A patch that mixes exposed hydrophobic side chains with acidic ones poses a double problem: a binder must cover the greasy groups without stranding a charge away from water or a polar partner. Such a patch lies on our target, the hydrogenase expression/formation protein of Helicobacter suis.

Target sequence: MCLAIPSKVIALKDNVAILETMGVQREASLDLMEEEVKVGDFVLLHIGFVVSKIDTADALESLKLYAQMIANMGDDA

Starting nanobody: QVQLVESGGGLVQAGGSLRLSCGASGTSIDDYLMGWYRQASGKQRELVASILDPVYTKYADSVKGRFTISRDNAKNTVYLQMNSLKPEDTAVYYCKASINEDGTLYEYWGQGTQVTVSS

The predicted pose of the binder on its target:
């Protein structure tokens, strides 16, 4: 099962976004995006490429649910 | 090492069609963002189209409705079908392959193929 985890855009340079997800930074290409992406936006990735922008409230709720899932799975880790 | 070889370029009259191919070797293109770029004389290289499996595509506004990018992963090949060609489509067309490994983008370029559209 593939859970789409939102990433926050923290910087832009050329057509590359610097993203942050739960404290981890990574870069991803914007080459697929037709919609403008700005710092502060939340985005979804597919294999390290930005594929869509999502609403901030939806992104924060998804991250909250993901964090709860990880906390519940801690016994198995 | 990844190598990209473009083919299918040439001279064509306005209104005509061409199909470009980009054959990849040294890796499977399955997880790559594949793209076509073009550079007209005296201009900057610009994105024409890109494709990421399974369904993600992007096109430059100037080519929407006329060009189609596709891929055949079994043949390790990406195509650009160019219809209703215009003189302003004249350029060297480059294939690009991009992959994100552990949060770092890697990019590879082909040598280019010339497309010339006459009036």
């Amino acid at each position: 099962m593939c859970l789409a985890i939102p990433s926050k855009v923290i910087a832009l340079k050329d057509n590359v976004a610097i993203l942050e997800t739960m404290g981890v930074q990574r870069e991803a290409s914007l080459d697929l995006m037709e919609e403008e992406v700005k710092v502060g936006d939340f985005v979804l990735l597919h294999i390290g490429f930005v594929v869509s922008k999502i609403d901030t409230a939806d992104a924060l709720e998804s991250l909250k649910l993901y964090a709860q899932m990880i906390a519940n799975m801690g016994d198995d880790a | 090492q990844v190598q990209l070889v473009e083919s299918g370029g040439g001279l064509v009259q306005a209104g005509g069609s061409l199909r470009l191919s980009c054959g990849a070797s040294g890796t499977s293109i399955d997880d790559y963002l594949m793209g076509w770029y073009r550079q007209a004389s005296g201009k900057q290289r610009e994105l024409v189209a890109s494709i990421l499996d399974p369904v993600y595509t992007k096109y430059a506004d100037s080519v929407k409705g006329r060009f189609t990018i596709s891929r055949d992963n079994a043949k390790n090949t990406v195509y650009l079908q160019m219809n209703s060609l215009k003189p302003e489509d004249t350029a060297v067309y480059y294939c690009k392959a991009s992959i994100n490994e552990d949060g770092t983008l890697y990019e590879y370029w082909g040598q280019g193929t010339q497309v010339t559209v006459s009036s």

Every structure and binding outcome here comes from computation, not experiment. Residues are numbered sequentially along each chain, without an antibody scheme.

In the binder, Leu33 of CDR1 rests against target Asp31, Leu32 and Phe49, while Leu105 of CDR3 covers target Val16, Glu27 through Ser29, and Phe49. Would Leu33Trp + Leu105Phe improve our starting design? No, it is a predicted setback. No reliable pose emerges, so we can only suspect that one or both rings are too bulky.

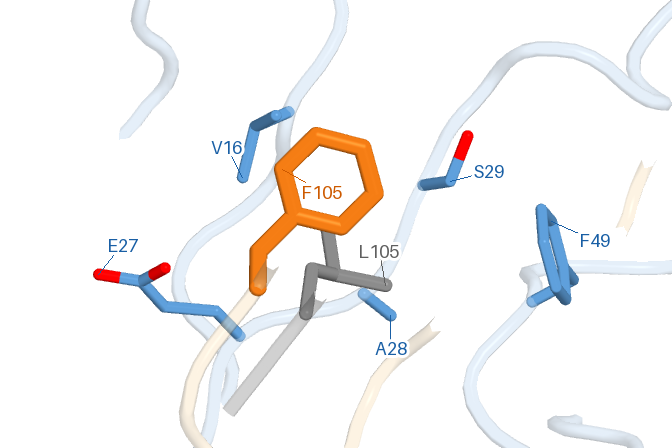
Leu105Phe near target Val16, Ser29 and Phe49, with the old side chain gray, the new one orange and target residues blue. These views use one predicted model apiece and draw its polar contacts as dashes; the text counts only contacts that most of the models share.

Could Ser50Thr + Gly103Glu tighten the hold, given that Ser50 in CDR2 grazes target Asp31 and Leu32, and Gly103 in CDR3 hydrogen-bonds backbone to backbone with target Glu27? No, the predicted hold is looser, and the pose uncertain. A new carboxylate near target Glu27 may be unwelcome.

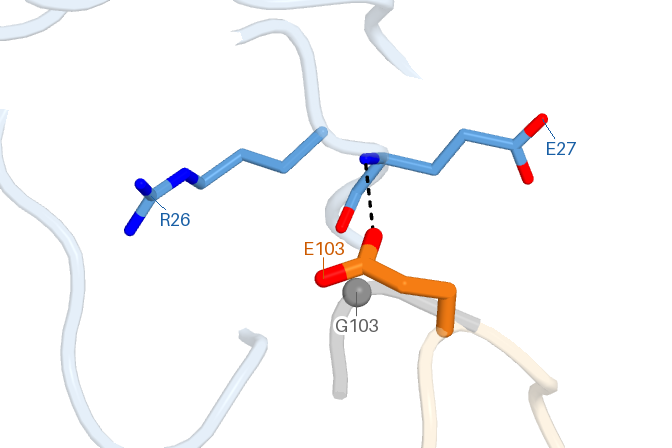
Gly103Glu beside target Arg26 and Glu27.

What should we expect from Leu33Arg + Ile99Leu, which replaces the leucine against target Leu32 and Phe49 and a CDR3 residue that brushes Phe49? Probably diminished binding. The new contacts cannot be placed, but arginine's charge may suit those hydrophobic neighbors poorly.

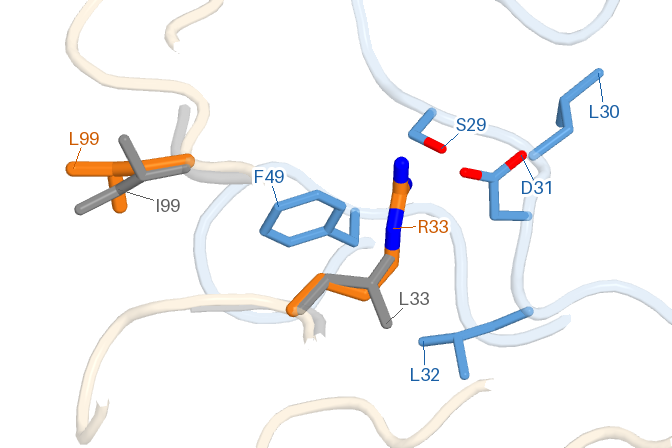
Leu33Arg + Ile99Leu, laid onto the earlier pose, near target Asp31, Leu32 and Phe49.

Binder Lys58 in CDR2 lies along target Leu32, Met33 and Glu34, hydrogen-bonding to the Met33 backbone. Would Lys58His + Ile99Met, which also alters the light touch on target Phe49, be an upgrade? No, a computed setback, with no dependable pose. Histidine may lack lysine's reach.

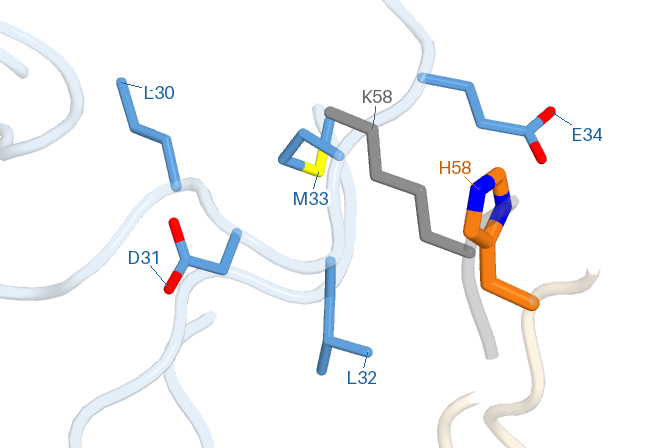
Lys58His beside target Leu32, Met33 and Glu34.

Could Ser98Val, at a CDR3 position resting on target Phe49, give a firmer grip? No, the predicted hold stays similar. The pose is unresolved, leaving it unclear why added hydrophobicity brings nothing.

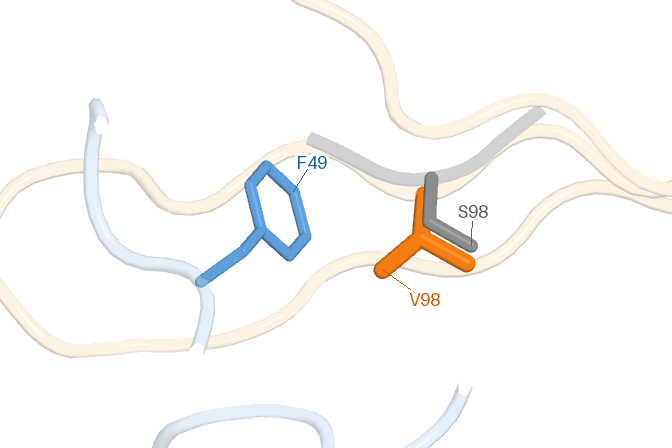
Ser98Val next to target Phe49.

Binder Asn100 in CDR3 sits against target Gly48 and hydrogen-bonds to its backbone and that of Glu27. What is the expected outcome of Asn100Gly? Probably weaker binding. There is no trustworthy pose to inspect, but removing the amide plausibly costs hydrogen bonding and makes the loop floppier.

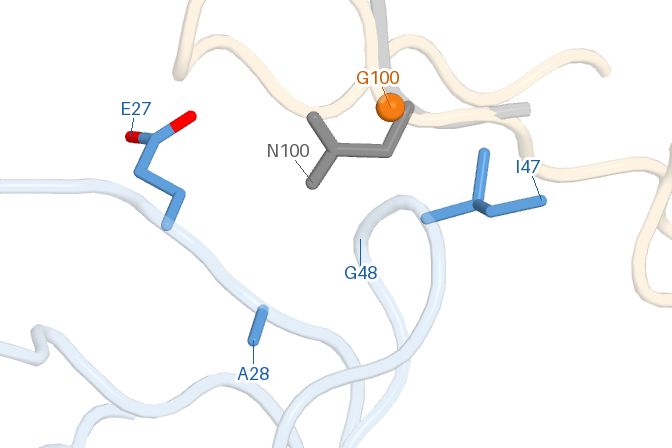
Asn100Gly near target Glu27 and Gly48.

The binder's own Asp31, in CDR1, contacts target Ile47, and its Pro54, in CDR2, contacts target His46. Would switching to Asp31Gln + Pro54Glu help? No, the prediction is a lateral change. Gln31 only skims target Ile47 and Phe49, and Glu54 finds no lasting partner. Binder Asp53 trades its backbone hydrogen bond to target His46 for another bond to that residue, and binder Lys58 stops packing against target Met33. The lost contacts seem dispensable or compensated.

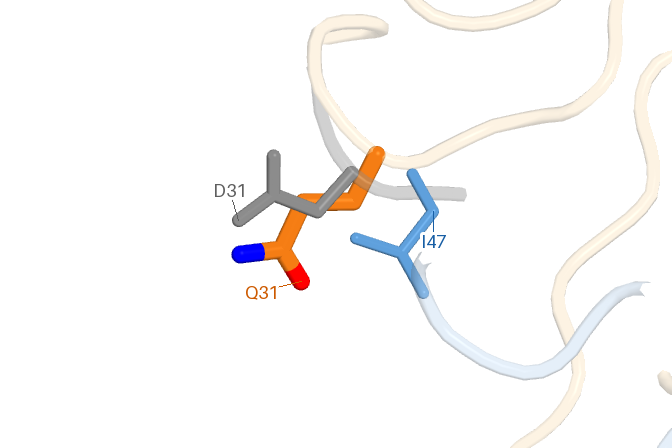
Binder Asp31Gln beside target Ile47.

Could Thr57Val, where CDR2 lightly meets target Leu32 and Glu34, strengthen the hold? No, the modelled hold is much the same. Valine just brushes Leu32, suggesting the hydroxyl contributes little. The starting design remains the running best.

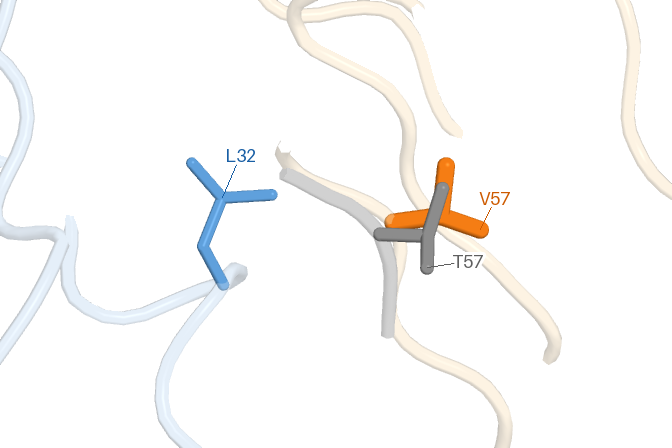
Thr57Val near target Leu32.

Binder Tyr56 in CDR2 lies against target Leu32, His46 and Val51, and binder Ser98 against target Phe49. What is expected of Tyr56Asn + Ser98Gln? Probably greatly improved binding, and the pair becomes the running best. Asn56 retains the Leu32 contact, while Gln98 keeps Phe49 and adds a hydrogen bond to target Ser29. Binder framework Leu47 now meets target Asp31, though binder Asp53 and Pro54 lose their respective backbone bond and packing with target His46.

Glutamine may suit this mixed surface because its methylenes can cover a ring while its amide reaches a polar partner, which valine cannot offer. Neither mutation is tested alone, however, so the credit belongs to the pair.

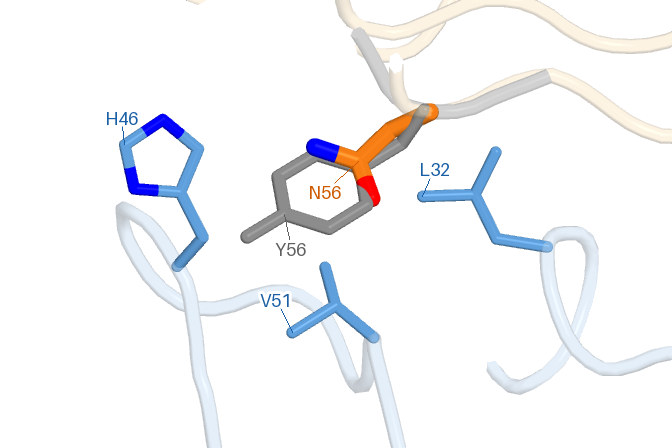
Tyr56Asn beside target Leu32, His46 and Val51.

Binder Asp31 now only grazes target Ile47 and Phe49. Would Asp31Asn improve on the running best? No, it is computed to be a sideways move and is not kept. Asn31 settles against Ile47, apparently to little benefit.

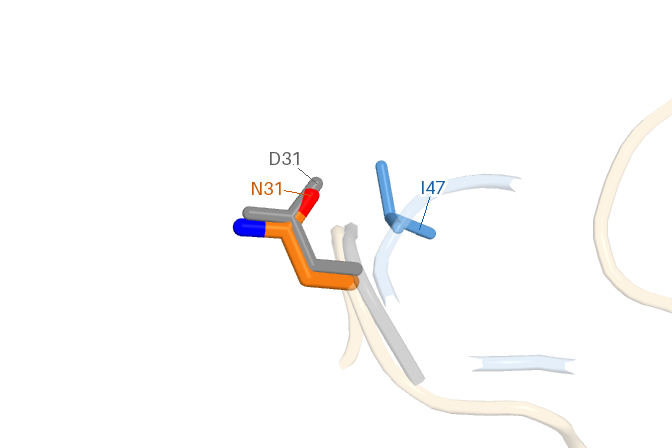
Binder Asp31Asn next to target Ile47.

Binder Leu105 now covers target Val16, Glu27 and Ser29, with a backbone hydrogen bond to Glu27. Could Leu105His hold more tightly? No, the predicted hold is far looser, with no credible pose. A flat, polar ring probably substitutes badly for leucine's branched hydrocarbon against Val16.

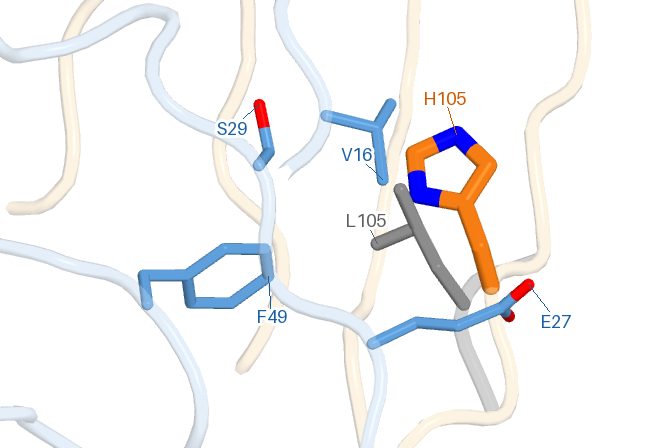
Leu105His, laid onto the earlier pose, near target Val16, Glu27 and Ser29.

What should Ser50Thr do alone, now that the serine hydrogen-bonds to the backbone of target Asp31? It is expected to improve binding, and it joins the running best. Threonine keeps the bond and also packs against that aspartate, likely through its extra methyl group. Its earlier setback may therefore reflect the accompanying Gly103Glu, although the surrounding design also differs.

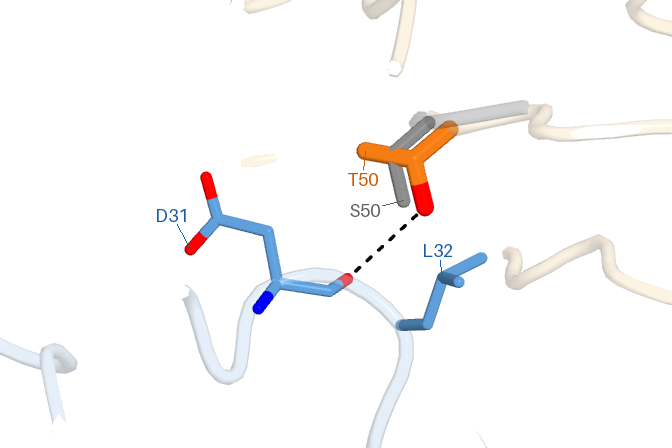
Ser50Thr beside target Asp31 and Leu32.

At this stage binder Asp31 rests on target Ile47, and binder Lys58 still runs along target Leu32 to Glu34, bonding to the Met33 backbone. Would adopting Asp31Asn + Lys58Arg advance the design? Yes, it is a predicted improvement, and both mutations carry forward. The new residues keep the same partners, so contacts do not explain the gain. Since Asp31Asn alone is neutral in an earlier round, arginine is the likelier contributor, perhaps through its broader hydrogen-bonding group.

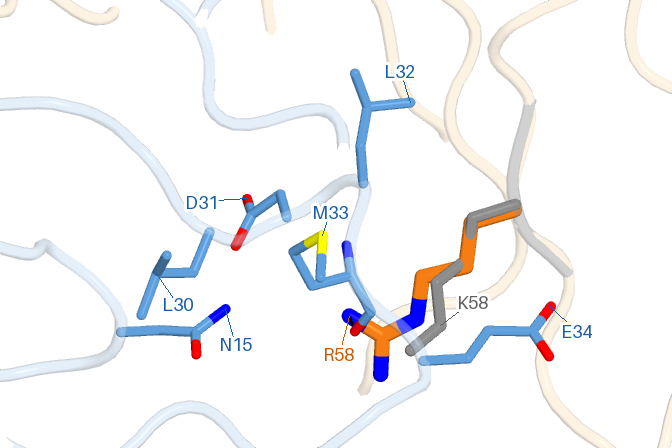
Lys58Arg alongside target Leu32, Met33 and Glu34.

In CDR3, Lys96 forms a salt bridge with target Asp31, while Asn100 touches target Gly48 and bonds to the target's Glu27 backbone. Could Lys96Arg + Asn100Gly tighten the grip? No, the computed hold is much looser. Arg96 preserves the bridge, but Gly100 instead bonds backbone to backbone with target Ile47. Binder Leu52, Asp53 and Asn56 also lose contacts they have in the running best with target Ile47, His46 and Val51, respectively. Glycine, already unfavorable alone, is the main suspect, though arginine is not cleared.

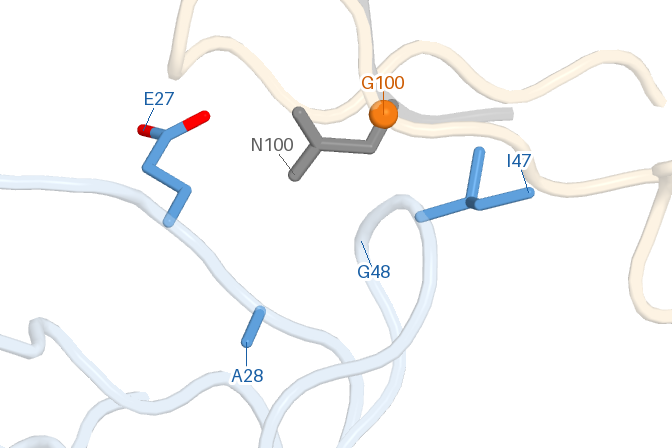
Asn100Gly near target Glu27, Ile47 and Gly48.

Binder Leu52 in CDR2 nestles among target Leu32, His46, Ile47 and Phe49, whereas binder Tyr59 scarcely reaches target Glu34. What is the forecast for Leu52Met + Tyr59Ala? Probably sharply diminished binding. Met52 keeps only Phe49, Ala59 still skims Glu34, and binder Asn56 loses target Val51. Unbranched methionine seems to fill the site poorly, although removing the tyrosine could also unsettle CDR2.

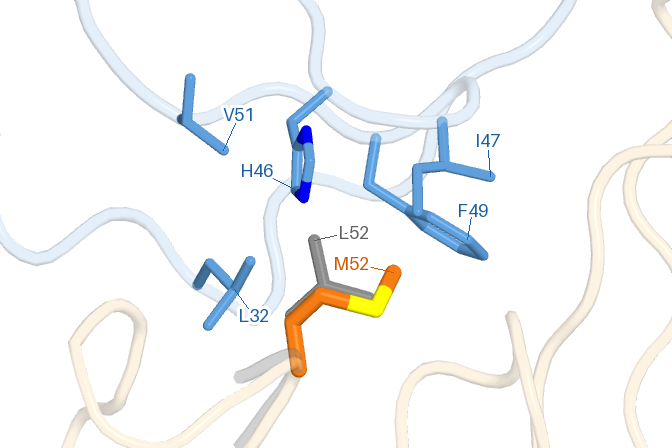
Leu52Met among target Leu32, His46, Ile47 and Phe49.

Would Arg58Val + Leu105Tyr, replacing the arginine along target Leu32 to Glu34 and the leucine on target Val16 and Ser29, be a worthwhile swap? No, it is a large predicted setback, and the pose is indeterminate. Valine's short side chain cannot hydrogen-bond, and tyrosine may fit badly, as every variant with a ring at 105 fares worse.

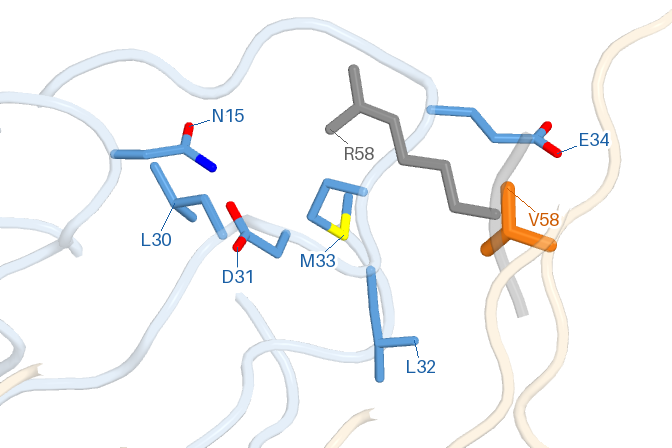
Arg58Val beside target Leu32, Met33 and Glu34.

Binder Asn56 touches target Leu32 and Val51, and binder Gly103 pairs with the backbone of target Glu27. Could Asn56Pro + Gly103Asn secure a tighter hold? No, a far looser one is predicted. Asn103 keeps the backbone bond and adds contact with target Arg26, while Pro56 hardly reaches Leu32. Binder Val55 gains target His46 and Val51, but hydrogen bonds vanish from binder Asp53 to target His46 and from binder Gln98 to target Asp31. Proline may reshape CDR2, or position 103 may need glycine's flexibility.

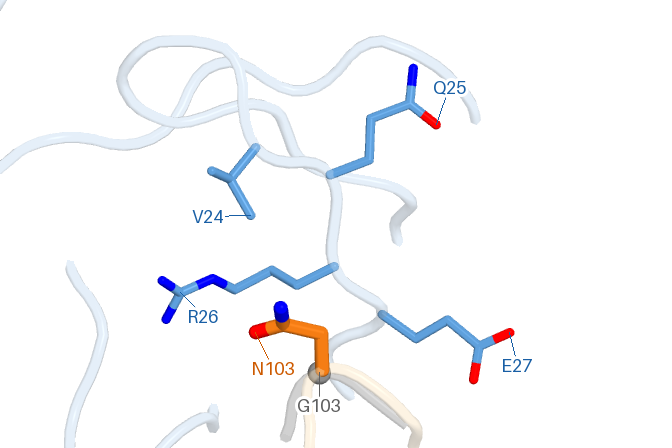
Gly103Asn near target Arg26 and Glu27.

The best design overall carries Asp31Asn + Ser50Thr + Tyr56Asn + Lys58Arg + Ser98Gln and is predicted to bind far better than the start, with a confidently modelled interface.

Final sequence: QVQLVESGGGLVQAGGSLRLSCGASGTSIDNYLMGWYRQASGKQRELVATILDPVNTRYADSVKGRFTISRDNAKNTVYLQMNSLKPEDTAVYYCKAQINEDGTLYEYWGQGTQVTVSS

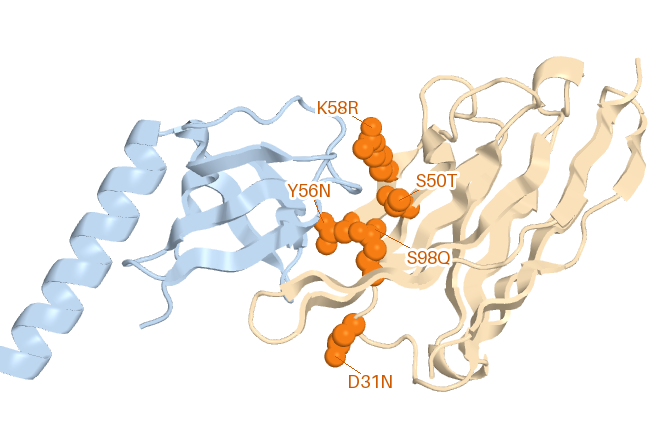
The whole final complex, with the target pale blue, the binder pale orange and side chains that differ from the start as orange spheres.

The predictions favor branched aliphatic side chains over this target's hydrophobic surface: binder Leu33 and Leu52 on target Leu32 and Phe49, and binder Leu105 on target Val16. They also favor polar partners around target Asp31, supplied by binder Tyr37, Thr50, Lys96 and Gln98, with that glutamine accompanied by a compact Asn56. Long, positive side chains suit the region around target Glu34, where binder Arg58 packs and framework Lys64 forms a salt bridge. Binder Asn100 and Gly103 secure the backbone of target Glu27.

The predictions argue most directly against glycine at binder position 100 and histidine at 105. On the weaker evidence of paired mutations, they also discourage bulk or charge at 33, methionine at 52, proline at 56, shorter side chains at 58, replacing Gly103, and other rings at 105.